# Designing a helical minibinder against a fungal HMG box

A phenylalanine at the start of a helix, followed by a glycine, is the most distinctive feature of this site on a fungal HMG box domain-containing protein. The starting design was a 77-residue minibinder that approached it mainly with helices 1 and 3. All structures and binding effects here were inferred by computation, not measured.

Target: MPPKEAKRRTQRRKKDPNAPKRGLSAYMFFANENRDIVKAENPNITFGQVGKVLGEKWKALTAEEKEPYEAKAKADKKRYESEKELYMATQVHADDEEEEK

Starting binder: GILDAIFDDIDELEKNATDPESYKKLLRVMEKYKDFLERELERRRGSGSDDEDEIDMMEAAKDDFEDFEEEIREKIN

The predicted pose of the binder on its target:
């Protein structure tokens, strides 16, 4: 019968507003830059069609054409890792107090 | 793939959305798909060598859902 109760798999840890945001991927940089262009070229395009067109355009790019976006994603990943180290140092401070007591 | 199927479902629901209740149904379905994508992303990030383009496209889809949901809410109000 129904395994209806699996929905409580929500991840509680993402409630901390101070947690650093994950870095954007190369595709996300590409999509952000090209979404408005696709909409302007196709005024009646649907939401789902925009998503499909952007995905197809990304997959059609050569490795060379993806390189600027990969560079942006790599830089953003370094930003995330730096922020995560600082955040974890703060959390270790709080966790140490709990562990001691 | 999975994203194409999700996009098709959203497009079909939007095509049929003509009143506040149908827009509210669309919002509910989009929220369910965002939850599914978040769970799938968590699973795939743990595996390490999955198709990174698919993962990236799922991340982008979640952001696009947020923007689209705002547009849909304006149609209800």
């Amino acid at each position: 019968m129904p395994p209806k109760e699996a929905k409580r798999r929500t991840q509680r840890r993402k409630k901390d507003p101070n947690a650093p945001k994950r870095g954007l991927s190369a595709y996300m940089f590409f999509a952000n830059e090209n979404r408005d262009i696709v909409k302007a070229e196709n005024p009646n395009i649907t939401f789902g069609q925009v998503g499909k067109v952007l995905g197809e355009k990304w997959k059609a790019l050569t490795a060379e054409e993806k390189e600027p976006y990969e560079a942006k994603a790599k830089a953003d990943k370094k930003r995330y890792e730096s922020e995560k180290e600082l955040y974890m140092a703060t959390q270790v401070h709080a966790d140490d107090e709990e562990e001691e007591k | 793939g999975i994203l194409d199927a999700i996009f098709d479902d959203i497009d079909e629901l939007e095509k049929n959305a003509t009143d506040p209740e149908s827009y509210k149904k669309l919002l509910r379905v989009m929220e369910k798909y965002k939850d599914f994508l978040e769970r799938e992303l968590e699973r795939r990030r743990g595996s390490g060598s999955d198709d990174e383009d698919e993962i990236d496209m799922m991340e982008a889809a979640k952001d696009d859902f947020e923007d689209f949901e705002e547009e849909i809410r304006e149609k209800i109000n």

Binder helix 1 lay along target T46 to K52, including that phenylalanine, F47. Helix 3 ran from target Y27 and W58 across to R35 and F47. Each step mutated the best design so far, and mutations always refer to the binder.

## Along both contact helices

Step 1, D56Y/D64I, probably lowered affinity relative to the starting design. Binder Y56 rested against target S25 much as the aspartate had. I64 still touched target F47 but gave up the salt bridge to R35, a plausible cost.

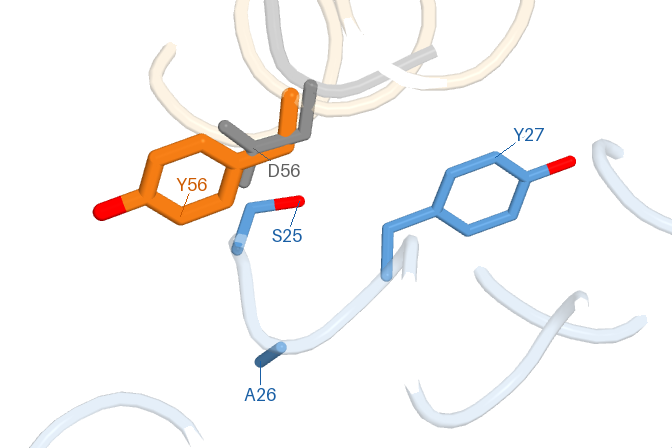
D56Y beside target S25, A26 and Y27, with the old side chain gray, the new one orange and target residues blue. In every panel, a dashed line is a polar contact in that particular model; the discussion ignores those that don't recur across predictions.

Step 2, F7V/E14D/D53N/M57L, came out far worse in predicted binding than the start. The smaller V7 no longer reached target G51 or K52, N53 lost its links to target W58 and K66, and L57 kept only target Y27. Binder D14 made no lasting contact and the whole binder shifted, so the blame could not be divided.

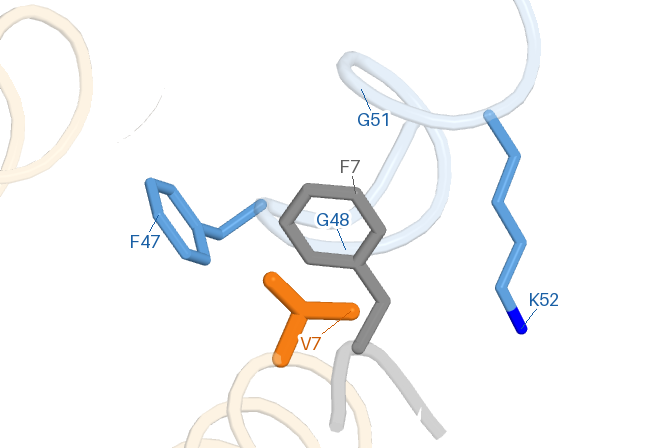
F7V beside target F47, G48, G51 and K52.

I read step 3, E14Q/D64M, as a predicted loss for binding. Binder position 14 only grazed the target before and after. M64 lay against target F47 and G51, which apparently did not repay the lost salt bridge to R35.

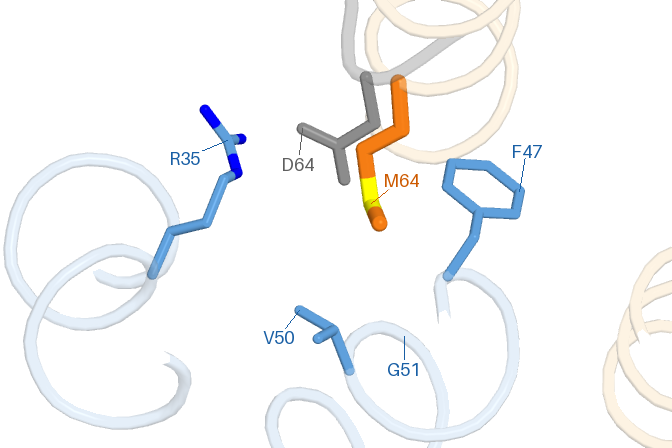
D64M among target R35, F47, V50 and G51.

For step 4, F7D/D11Y, the computed effect on binding was strongly unfavorable. The binder could not be placed reliably, so only the old contacts offered clues. F7 had covered target G48 and G51, where the lack of side chains lets a ring lie close. D11 had hydrogen-bonded to target T46 and the backbone of G48 and Q49, a natural role for a carboxylate at a helix's amino end.

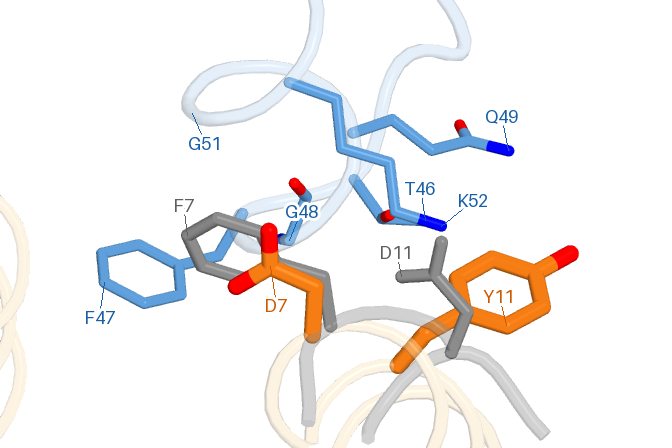
F7D and D11Y with target T46 to Q49, G51 and K52.

## The surface around target Y27 and R35

Step 5, F7Y/D56S/A60Y, was predicted to favor binding and became the best design so far. Y7 kept the phenylalanine's contacts. S56 hydrogen-bonded to target S25 and touched Y27, while Y60 extended beyond alanine's contact with target Y27 to A31 and L54. Filling that space may have helped, though no mutation was tested alone.

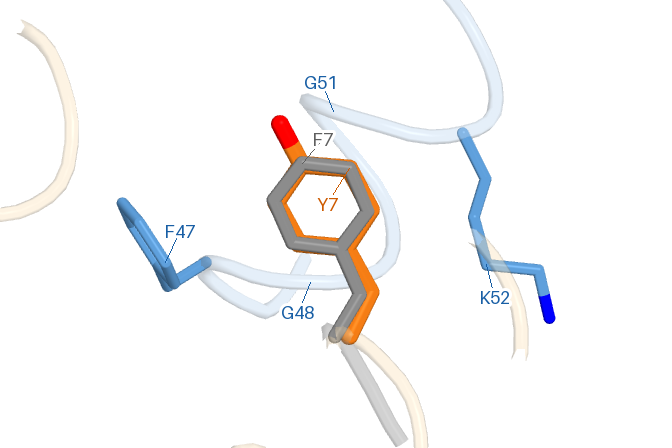
F7Y against target F47, G48, G51 and K52.

With step 6, E14P/Y60R/F65R, modelled binding trailed far behind the step 5 design. R60 hydrogen-bonded to target N32 but brought positive charge near R35, which lost its salt bridge with binder D64. R65 let go of target F47, and P14, also out of contact, may have strained helix 1.

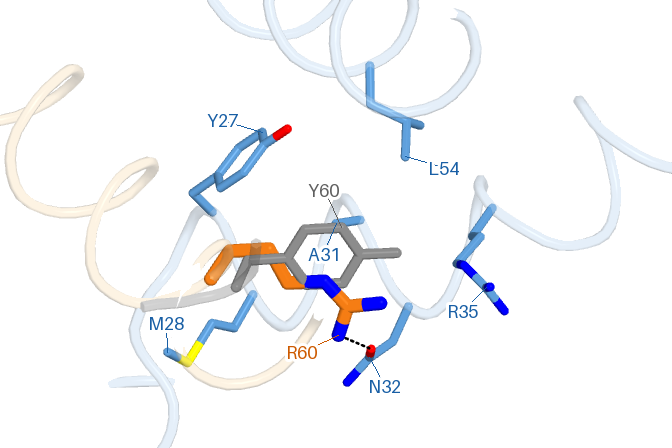
Y60R among target Y27, M28, A31, N32 and R35.

Step 7, D4F/M57K/Y60F, probably left affinity below that of the best design so far. F4 still touched target K52, and F60 exchanged target L54 for M28. K57 kept target Y27 but lost G55, W58 and K59, suggesting that a charged tip suited this partly aromatic patch poorly.

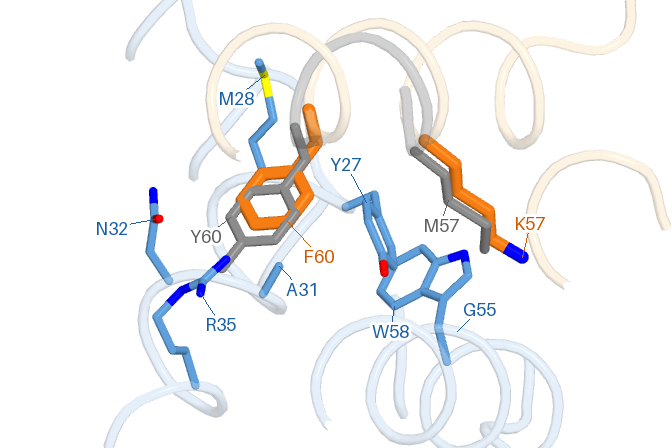
Y60F and M57K near target Y27, M28, A31, G55 and W58.

Step 8, D64M/F65M, was computed to bind better than the best design so far and was carried forward. Both methionines touched target F47, M64 also lay along target R35, and binder D67 took over the salt bridge to that arginine. This replacement, absent in step 3, may explain why D64M fared differently here, although the background and accompanying mutation also differed.

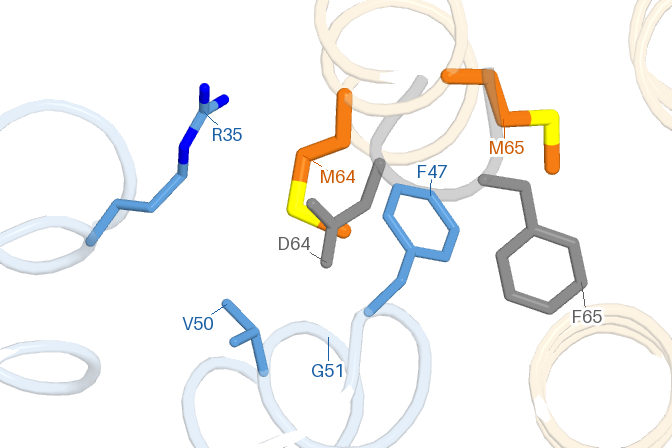
D64M and F65M beside target R35, F47, V50 and G51.

## The rim near target T46 and the binder's outer surface

To my eye, step 9, D4N/E14Q/D19S, left predicted binding about the same, and it was not kept. N4 stayed against target K52, and binder loop position 19 remained out of contact. Q14 gained packing against target T46 and a hydrogen bond to the F47 backbone, with no evident net benefit.

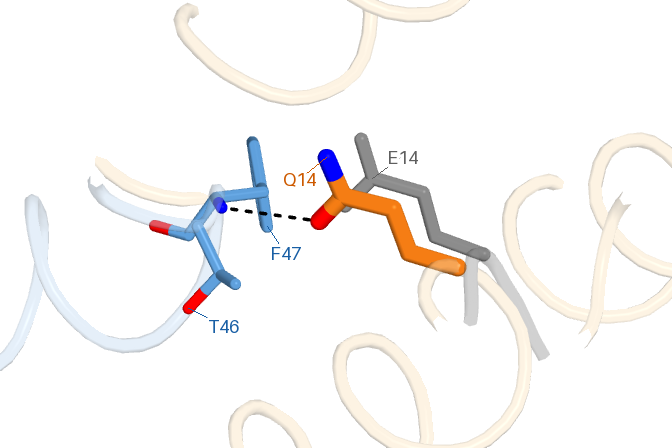
E14Q next to target T46 and F47.

In step 10, D4N/E14Q/K15L/D63M had a favorable predicted effect on binding, and all four mutations were kept. N4 and Q14 behaved as in step 9. L15 now touched target T46, M63 settled against target M28, and binder Y60 gained a hydrogen bond to target N32. The comparison with step 9 pointed toward the added nonpolar contacts, without separating L15 from M63.

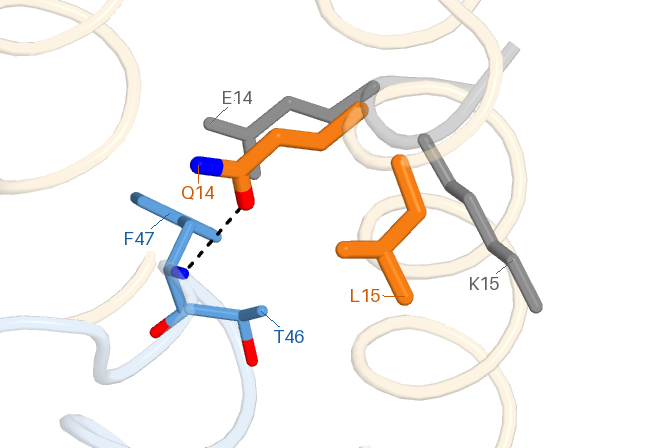
E14Q and K15L next to target T46 and F47.

Step 11, E42R/K75M, was neutral for computed binding and was set aside. Neither binder position engaged the target before or after.

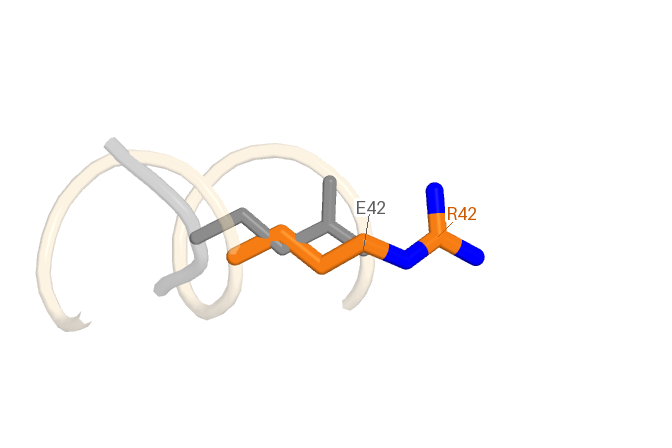
E42R, with no target residue near enough to draw.

## The start of the target's F47 helix and its surroundings

After step 12, D11F/D53P/M64Y/E66Q, expected binding fell far short of the step 10 design. F11 touched target T46 and Q49 but could not supply aspartate's hydrogen bonds, and P53 lost the bond to target W58. Y64 added target V50, apparently too little to compensate, while binder Q66 stayed out of contact.

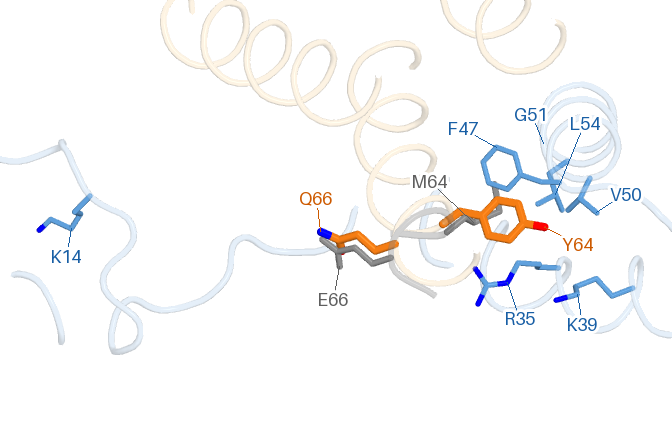
M64Y and E66Q with target residues including R35, F47 and V50.

Step 13, D11N/S56G/M57L/M64K, probably sank affinity far below the best design so far. N11 kept the hydrogen bond to target T46 but lost those to the G48 and Q49 backbone. G56 gave up the bond to target S25, L57 again reached only target Y27, and K64 placed positive charge beside target R35. Any of these could have contributed.

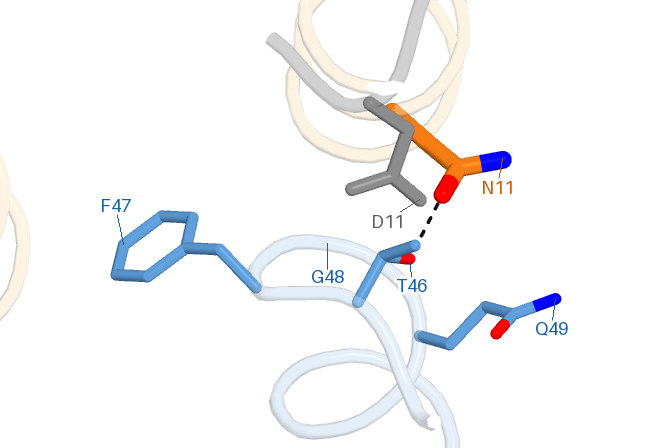
D11N beside target T46, F47, G48 and Q49.

## Binder helix 3 and its neighbors

Step 14, L41I/E66D/E69M, came out level with the best design so far in predicted binding and was not retained. None of these positions held a target contact, and new contacts elsewhere, with target F47 and R22, made no apparent difference.

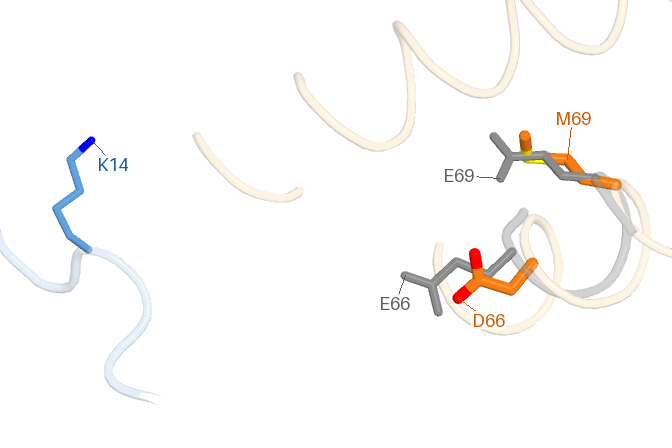
E66D and E69M with target K14.

I would call step 15, Q14E/E42R/E66S/F68W, a loss for modelled binding. E14 kept glutamine's contacts, and binder positions 42 and 66 stayed clear of the target. W68 reached beyond target F47 to K39, T46 and V50, while binder D11 lost its packing against T46. Crowding was possible, but the contacts did not clearly explain the result.

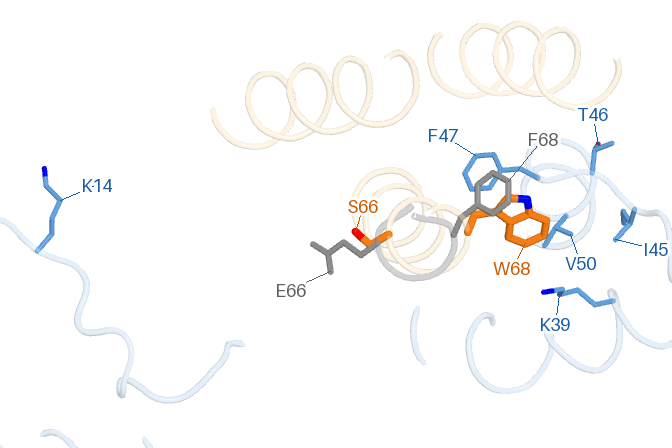
F68W and E66S with target residues including K39, T46, F47 and V50.

For step 16, M57F/Y60W/A61V, the predicted effect on binding was unfavorable. F57 kept methionine's partners and V61 pressed against target F47, but binder Y7 lost contact with that ring. W60 retained the hydrogen bond to target N32 while losing tyrosine's bonds to R35 and the A31 backbone. The added bulk may have disturbed the fit.

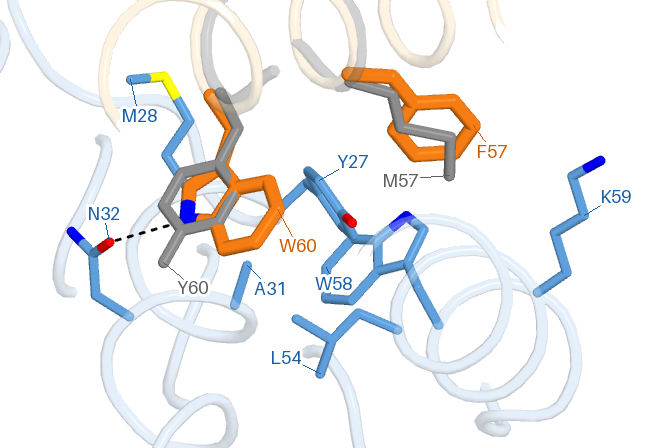
Y60W and M57F among target Y27, M28, A31, N32, W58 and K59.

## What this target wants from a binder

The best design overall came from step 10 and was predicted to bind far better than the start. It carried D4N/F7Y/E14Q/K15L/D56S/A60Y/D63M/D64M/F65M.

Final binder: GILNAIYDDIDELQLNATDPESYKKLLRVMEKYKDFLERELERRRGSGSDDEDEISMMEYAKMMMEDFEEEIREKIN

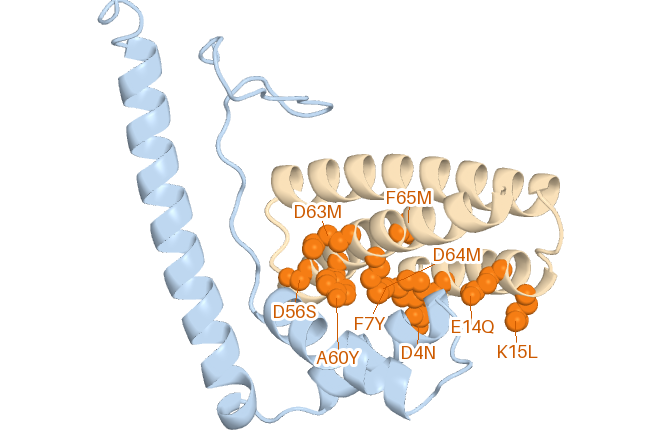
The final complex, with the target pale blue, the binder pale orange and side chains that differ from the start as orange spheres.

The predictions favored surrounding target F47 with largely nonpolar side chains, here binder Y7, I10, M64, M65 and F68. On helix 1, they favored an aromatic ring at position 7 over the target's glycines and aspartate at 11 for the backbone of target G48 and Q49.

On helix 3, they favored D53 bonding to target W58, a small hydroxyl side chain at 56 for target S25, and flexible methionine at 57 between target Y27 and W58. Tyrosine at 60 combined packing with hydrogen bonds, D67 gave target R35 an acidic partner, and binder L15 and M63 extended the nonpolar rim.

Because mutations came in groups, these preferences remain inferences. The predictions argued against positive charge near target R35, leaving that arginine without a salt bridge, prolines in the contact helices, and tryptophan at binder position 60 or 68. Changes confined to positions outside the interface brought no predicted gain.